User: How does this antibody Fv sit on its target, a DUF3791 domain-containing protein from Prevotella?

Target: MSIQEQDKQFMIECLTKDLVMMLMEDYGYSMEKALSIVYNSHTYEKLENEKTGLYYQSAEYAYDFLNQELNQCVK

Starting design: VH: QVQLVQSGAEVKKPGSSVKVSCKASGYDFDKLVLSWVRQAPGQGLEWIGGISLKYNLLNYNAKFQGRVTITVDKSTTTAYMELSSLRSEDTAVYFCARRYGTDSGKLEIVWGQGTTVTVSS VL: DIQMTQSPSSLSASVGDRVTITCKASQSIIYQLAWYQQKPGKAPKFLIYAVDDLVSGVPDRFSGSGSGTDFTLTISSLQPEDFATYFCQQLGITLWTFGQGTKLEIK

Predicted starting complex, target first:
């Protein structure tokens, strides 16, 4: 795995951790439920897709996407 | 303590509008996440719409889109729901409800006392 | 839009009975399922969120289960104060969808 791929994976892992913690804090979800929500989300699909560039953004920016998805107001 | 206090009962004519207020206290208003729900006599709960200052969200039930407006006034920590073109089937108790996360990491939902709106000719 | 359908619409039971109420979502939902109790003339009382997490102060005779589209509220030993109407709900941030309710009456 190249250094560039290792850096991408690290950024995605950091953002995932942040999203999980934000869900736990804001919604009262257990860690298990918050992890399941994040990994099953379209927001997470975008984090892993290099074309979106979402993994370069702040945790707050990614979380806005996740909240819109969970509230079904992406439209 | 987190509290929601709603405006008093209203009697309205068909075709008019009603604006129900919901004063929030006991929690940071900038983190407001609040929904409006109504219940017609003998009927179930019907979601009208909701607003989040925390997440910059505003959503309406499609059934009410075009007739409902949800607003907030930060200076008075008050949310409003205005329903226009009233019909007799709009007769109901209107509730506001606030969701928030507690310091212990649990979810809470606090309901206002309800506002009875009667639409009659 | 997601629809929530409860069954039964009403049931009669005796104190001490085990009661089961079901809720079906028209589309899969992930942990966004809550239950409420409502008595006449009162605002709904929040019972359970995230499928199976009890709200503070709710007796442990209440439990929730399910996943995907199918969810269940169980009262393990019915008490006199439990006679009420019960609603399931898809609980988003601001987007809320309620089931039609299940009226639980004393036999």
């Amino acid at each position: 795995m190249s250094i560039q791929e290792q850096d991408k994976q690290f950024m995605i892992e950091c953002l995932t951790k942040d999203l999980v913690m934000m869900l736990m804090e804001d919604y009262g979800y257990s860690m298990e439920k918050a992890l399941s929500i994040v990994y099953n989300s379209h927001t997470y699909e975008k984090l892993e897709n290099e074309k979106t560039g979402l993994y370069y953004q702040s945790a707050e920016y990614a979380y806005d996407f996740l909240n819109q998805e969970l509230n079904q107001c992406v439209k | 303590q987190v509290q929601l206090v709603q405006s008093g009962a209203e009697v309205k004519k068909p075709g008019s509008s009603v604006k129900v207020s919901c004063k929030a206290s006991g929690y940071d208003f900038d983190k407001l996440v609040l929904s409006w729900v109504r219940q017609a006599p003998g009927q179930g709960l019907e979601w009208i719409g909701g607003i989040s200052l925390k997440y910059n969200l505003l959503n309406y039930n499609a059934k009410f889109q075009g007739r409902v407006t949800i607003t907030v006034d930060k200076s008075t920590t008050t949310a409003y729901m205005e329903l226009s073109s009233l019909r007799s089937e709009d007769t109901a108790v209107y509730f506001c409800a606030r969701r928030y996360g507690t310091d212990s990491g649990k979810l809470e939902i606090v309901w206002g006392q309800g506002t009875t709106v009667t639409v009659s000719s | 839009d997601i629809q929530m359908t409860q069954s039964p619409s009403s049931l009669s039971a005796s104190v001490g009975d085990r009661v089961t109420i079901t809720c079906k979502a028209s589309q899969s939902i992930i942990y966004q399922l809550a239950w409420y109790q409502q008595k006449p003339g009162k605002a709904p009382k929040f019972l359970i969120y995230a499928v199976d997490d009890l709200v503070s102060g709710v007796p442990d005779r209440f439990s929730g289960s399910g996943s995907g589209t199918d969810f269940t509220l169980t009262i393990s030993s019915l008490q006199p104060e439990d006679f009420a109407t019960y609603f399931c709900q898809q609980l988003g941030i601001t987007l809320w969808t309620f089931g039609q309710g299940t009226k639980l009456e004393i036999k």

Reply: It rests mostly against helices. Heavy Lys54 and Tyr55 engage target Asp26, while light Asp52 and Asp53 form salt bridges with target Lys33. Light Tyr31 lies against target Lys33, Ser36 and Ile37, and the backbone of light residues 93 to 95 hydrogen-bonds to target Asn71. Numbering is sequential along each chain.

All structures and outcomes here are computed predictions, plausible but untested by experiment. Each variant is compared with the parent, the best design so far.

User: What's the verdict on light glutamine 32 to leucine?

Reply: Neutral: predicted binding is about unchanged. A hydrogen bond to the target's Leu70 backbone gives way to packing against its Tyr27 and Leu70, apparently an even trade.

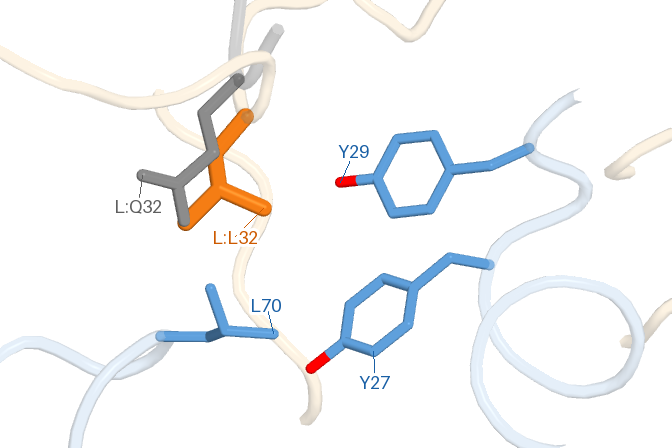
Light glutamine 32 to leucine, with the old side chain gray, the new one orange, and target Tyr27, Tyr29 and Leu70 blue. In every panel, a dashed line is a polar contact in that particular model; the text counts only contacts that most of the models share.

User: With heavy asparagine 59 to phenylalanine and light aspartate 53 to tyrosine, does the binder become less sticky?

Reply: Yes, it is predicted to be far less sticky, and no reliable pose emerges. Removing light Asp53's salt bridge to target Lys33 may hurt, as may added bulk near target Asn71, but the effects can't be separated.

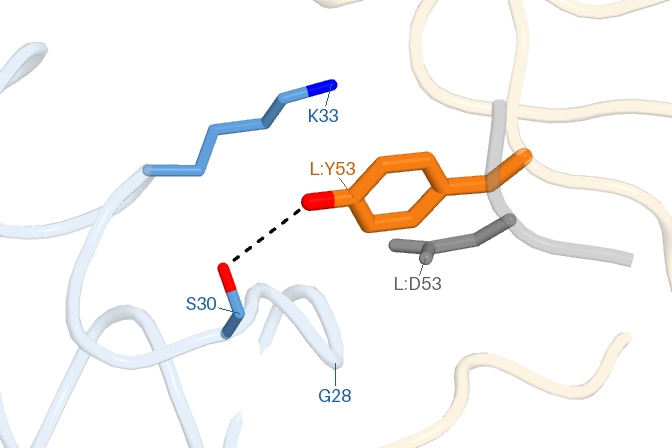
Light aspartate 53 to tyrosine, near target Gly28, Ser30 and Lys33.

User: Does heavy glycine 105 to lysine, with heavy leucine 107 to isoleucine, enhance affinity?

Reply: No, predicted affinity is comparable. Heavy Ile107 settles against target Tyr27, which leucine only brushes, while heavy 105 stays peripheral.

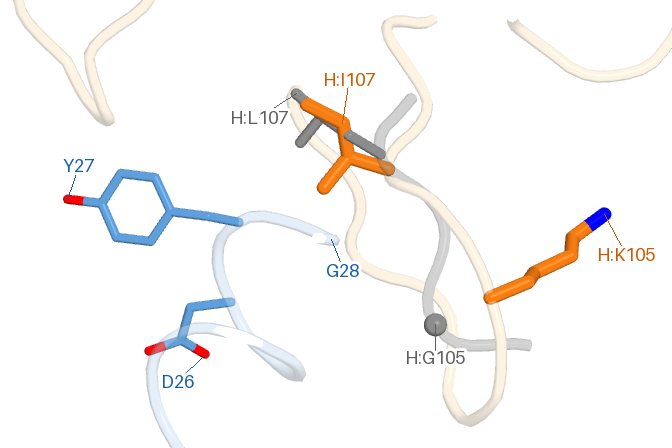
Heavy glycine 105 to lysine and leucine 107 to isoleucine, near target Asp26, Tyr27 and Gly28.

User: What's the verdict on light glycine 92 to leucine?

Reply: Neutral, with similar modelled binding. Leucine adds packing against target Leu70, Asn71 and Gln72, but light Gln32 and Leu95 lose their hydrogen bonds to the target, perhaps cancelling the gain.

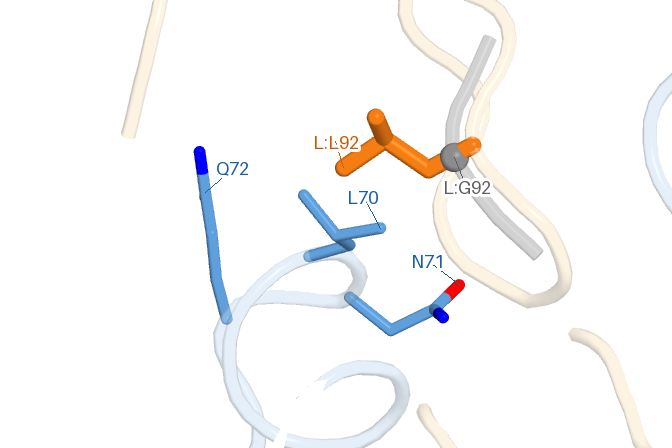
Light glycine 92 to leucine, beside target Leu70, Asn71 and Gln72.

User: Does light isoleucine 93 to leucine make the binder less sticky?

Reply: No, it is predicted to be stickier, and this variant becomes the parent. Leucine keeps the contact with target Tyr27 and the backbone hydrogen bond to target Asn71, though it stops packing against target Asn67 and Asn71. Light Tyr49 gains a hydrogen bond to the target's Gly28 backbone. Branching farther from the backbone may let leucine fit more comfortably.

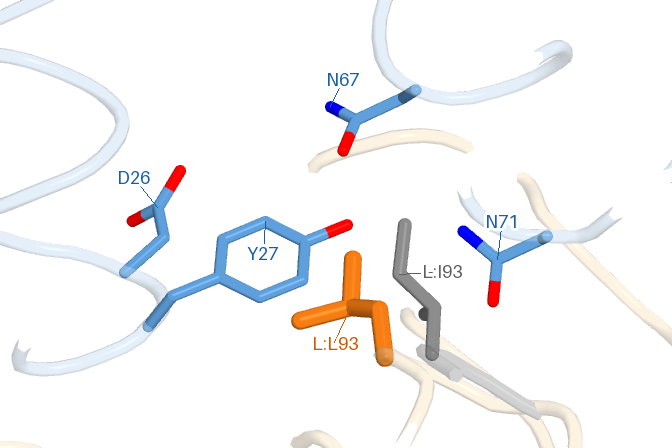
Light isoleucine 93 to leucine, among target Tyr27, Asn67 and Asn71.

User: Does heavy tyrosine 55 to histidine, with light leucine 95 to tyrosine, enhance affinity?

Reply: Yes, predicted affinity is enhanced, and both edits carry forward. Histidine preserves the hydrogen bond to target Asp26 but gives up contact with target Tyr63. Light 95 exchanges a backbone hydrogen bond for packing against target Asn71 and Gln72, and heavy Asn59 now bonds to the target's Asn71 backbone. Neither edit can be credited alone.

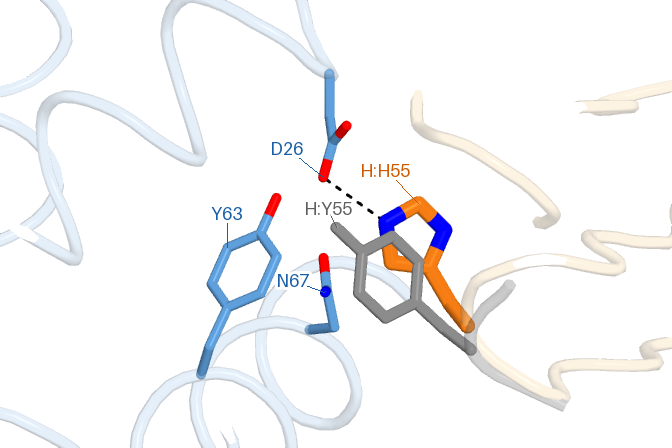
Heavy tyrosine 55 to histidine, near target Asp26, Tyr63 and Asn67.

User: What's the verdict on light tyrosine 31 to methionine plus light glutamine 32 to phenylalanine?

Reply: Very unfavourable, with much weaker predicted binding. The pair removes a ring lying along the target's Lys33 helix and a hydrogen bond to its Leu70 backbone. Either loss could matter, but the new arrangement is too uncertain to interpret.

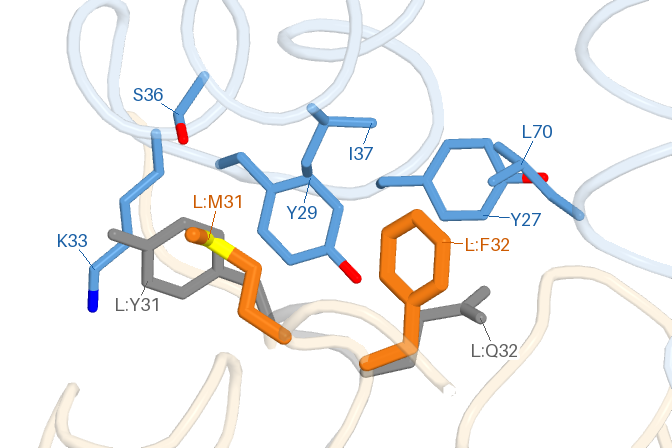
Light tyrosine 31 to methionine and glutamine 32 to phenylalanine, near target Lys33, Ile37 and Leu70.

User: With light tyrosine 31 to aspartate alone, is the binder less sticky?

Reply: Yes, far less in the prediction, with no dependable placement. A short, charged side chain probably cannot replace the ring's broad contact with target Lys33, Ser36 and Ile37, even with that lysine's positive charge nearby.

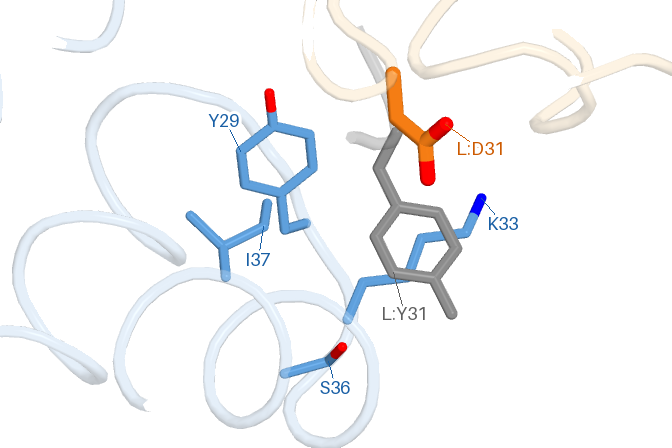
Light tyrosine 31 to aspartate, beside target Lys33, Ser36 and Ile37.

User: Does heavy glycine 101 to aspartate enhance affinity over the parent?

Reply: No, computed affinity is comparable. Glycine makes no lasting contact, and aspartate only grazes target Glu25, Asp26 and Gly28, an acidic stretch unlikely to welcome another negative charge.

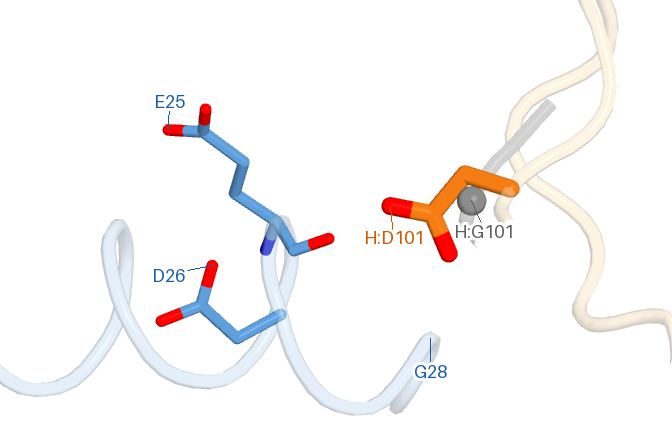
Heavy glycine 101 to aspartate, near target Glu25, Asp26 and Gly28.

User: What's the verdict on heavy arginine 99 to alanine plus light tyrosine 95 to leucine?

Reply: Unfavourable, with weaker predicted binding. Alanine loses arginine's packing against target Tyr27 and its hydrogen bond to that residue's backbone. Leucine still meets target Asn71 but no longer covers Gln72. Both losses may contribute.

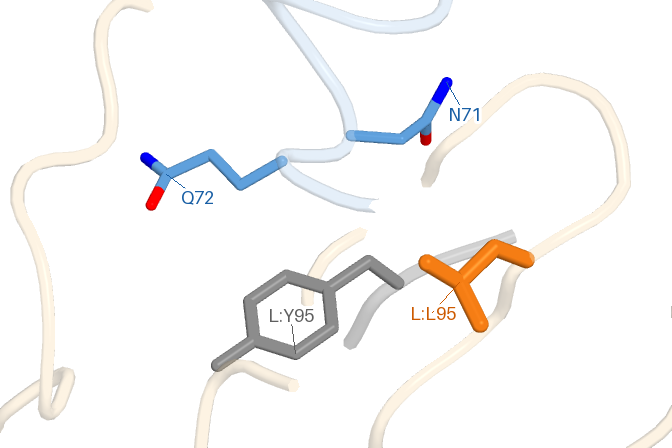
Light tyrosine 95 to leucine, beside target Asn71 and Gln72.

User: With light glutamine 32 to threonine and light glycine 92 to arginine, does the binder become less sticky?

Reply: Yes, it is expected to be much less sticky. Arginine takes over glutamine's hydrogen bond to the target's Leu70 backbone, but threonine makes little contact, and light Tyr95 loses its packing against target Asn71 and Gln72. The long arginine may disturb its own loop.

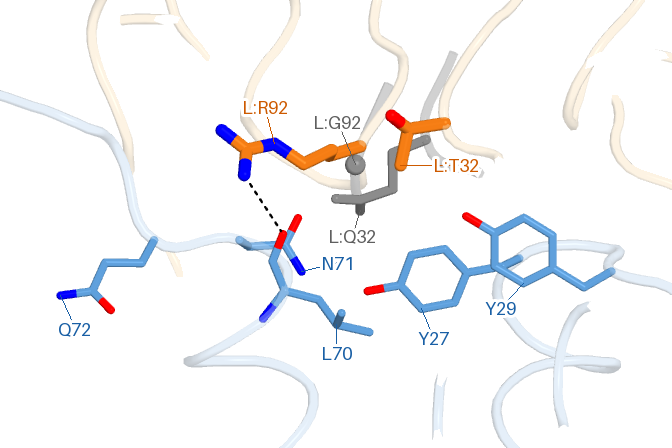
Light glutamine 32 to threonine and glycine 92 to arginine, near target Tyr29, Leu70 and Asn71.

User: Does light threonine 94 to histidine enhance affinity?

Reply: No, predicted affinity is diminished. This position's backbone hydrogen bond to target Asn71 disappears, as do hydrogen bonds from heavy Asn59 and Arg99. Compact threonine may hold the loop in a shape that histidine doesn't support.

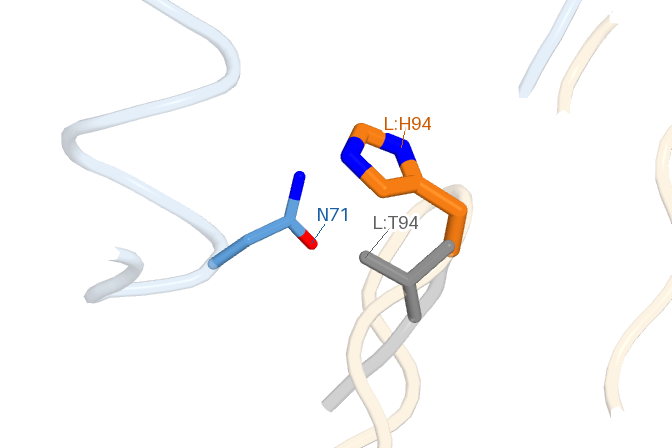
Light threonine 94 to histidine, beside target Asn71.

User: What's the verdict on heavy histidine 55 to serine plus light glutamine 32 to phenylalanine?

Reply: Strongly unfavourable for predicted binding, with no trustworthy pose. The replaced side chains hydrogen-bond to target Asp26 and Leu70 in the parent. Light Phe32 again accompanies a large drop, suggesting crowding, but no variant isolates it.

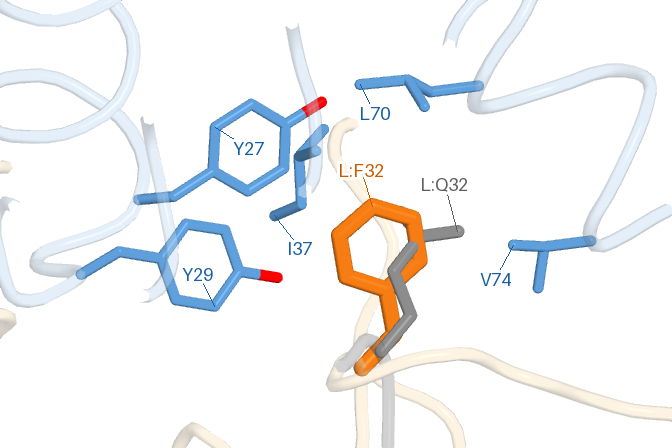
Light glutamine 32 to phenylalanine, among target Tyr27, Tyr29, Ile37 and Leu70.

User: Does light aspartate 53 to asparagine leave the binder less sticky?

Reply: Yes, less sticky as modelled. The salt bridge to target Lys33 becomes a hydrogen bond, and light Ala50 stops packing against that lysine. Since asparagine is nearly the same size, the charge probably matters.

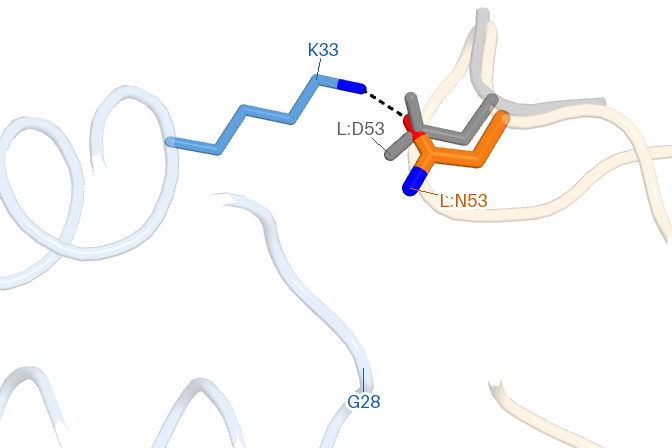
Light aspartate 53 to asparagine, near target Gly28 and Lys33.

User: Does heavy histidine 55 to tyrosine, with heavy glycine 105 to asparagine, enhance affinity?

Reply: No, expected affinity is comparable. Tyrosine keeps the hydrogen bond to target Asp26 and regains target Tyr63, while heavy Lys54 loses its salt bridge and the new asparagine only skims the surface. Either ring seems acceptable at heavy 55.

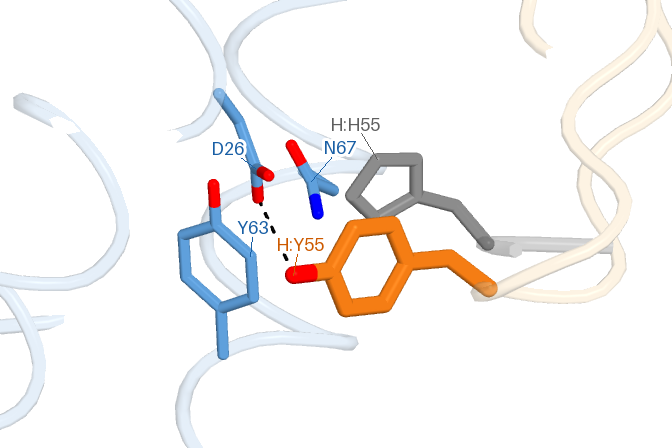
Heavy histidine 55 to tyrosine, near target Asp26, Tyr63 and Asn67.

User: What's the verdict on light leucine 93 back to isoleucine?

Reply: Unfavourable: computed binding weakens. Both side chains meet target Tyr27 and both backbones bond to target Asn71, so local contacts don't explain it. Hydrogen bonds lost from heavy Asn59 and Arg99 suggest a wider shift in fit.

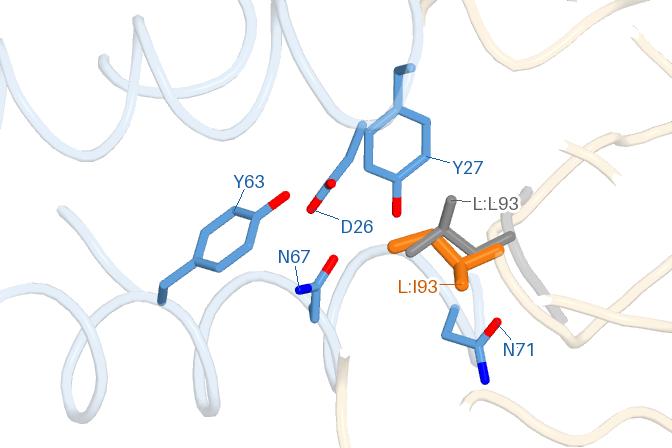
Light leucine 93 to isoleucine, among target Tyr27, Asn67 and Asn71.

User: Does heavy glycine 101 to valine enhance affinity?

Reply: Yes, predicted affinity is greatly enhanced, making this the new parent. Where glycine offers no stable contact, valine nestles against target Tyr27 and Gly28, and the other contacts hold. Since aspartate brings no gain here, the benefit likely comes from nonpolar packing.

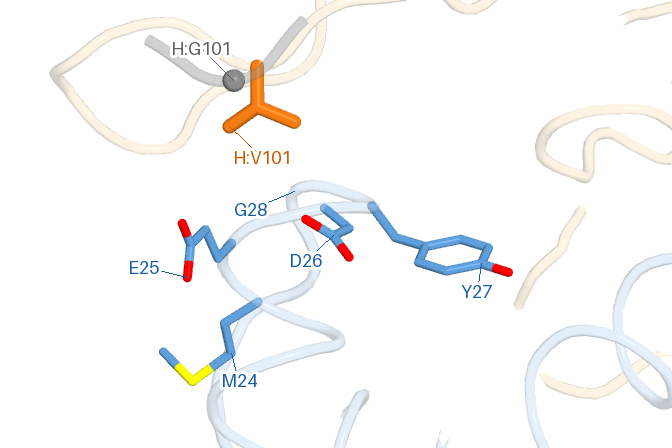
Heavy glycine 101 to valine, beside target Asp26, Tyr27 and Gly28.

User: Which design ranks highest overall?

Reply: The one combining heavy His55 and Val101 with light Leu93 and Tyr95. It has a confidently modelled interface and is predicted to bind far better than the start.

Its sequences: VH: QVQLVQSGAEVKKPGSSVKVSCKASGYDFDKLVLSWVRQAPGQGLEWIGGISLKHNLLNYNAKFQGRVTITVDKSTTTAYMELSSLRSEDTAVYFCARRYVTDSGKLEIVWGQGTTVTVSS VL: DIQMTQSPSSLSASVGDRVTITCKASQSIIYQLAWYQQKPGKAPKFLIYAVDDLVSGVPDRFSGSGSGTDFTLTISSLQPEDFATYFCQQLGLTYWTFGQGTKLEIK

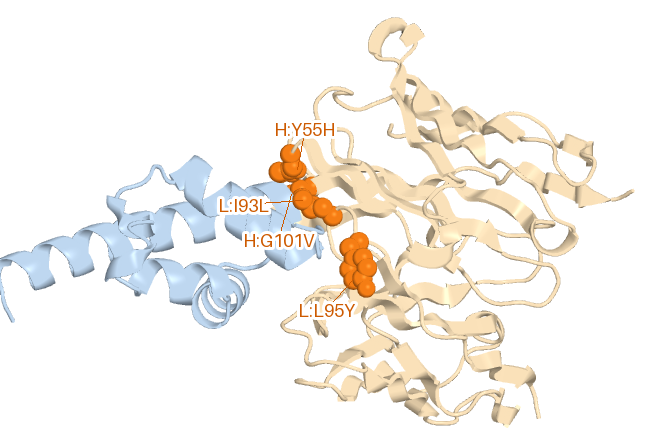
The whole complex, with the target pale blue, the binder pale orange and side chains that differ from the start as orange spheres.

User: What does this target want from a binder?

Reply: Around target Tyr27, the predictions favour nonpolar packing from valine at heavy 101 and leucine at light 93, probably supported by heavy Arg99. At target Lys33, they favour tyrosine's ring at light 31 and a negative charge at light 53, alongside light Asp52. Target Asn71 appears to want backbone hydrogen bonds from light 93 and 94, with threonine at 94 and perhaps tyrosine at 95. For target Asp26, a hydrogen-bonding ring at heavy 55 seems suitable.

They argue against aspartate at light 31, asparagine at light 53, isoleucine at light 93 and histidine at light 94. Phenylalanine at light 32 and arginine at light 92 are also suspect, though that evidence comes only from paired edits.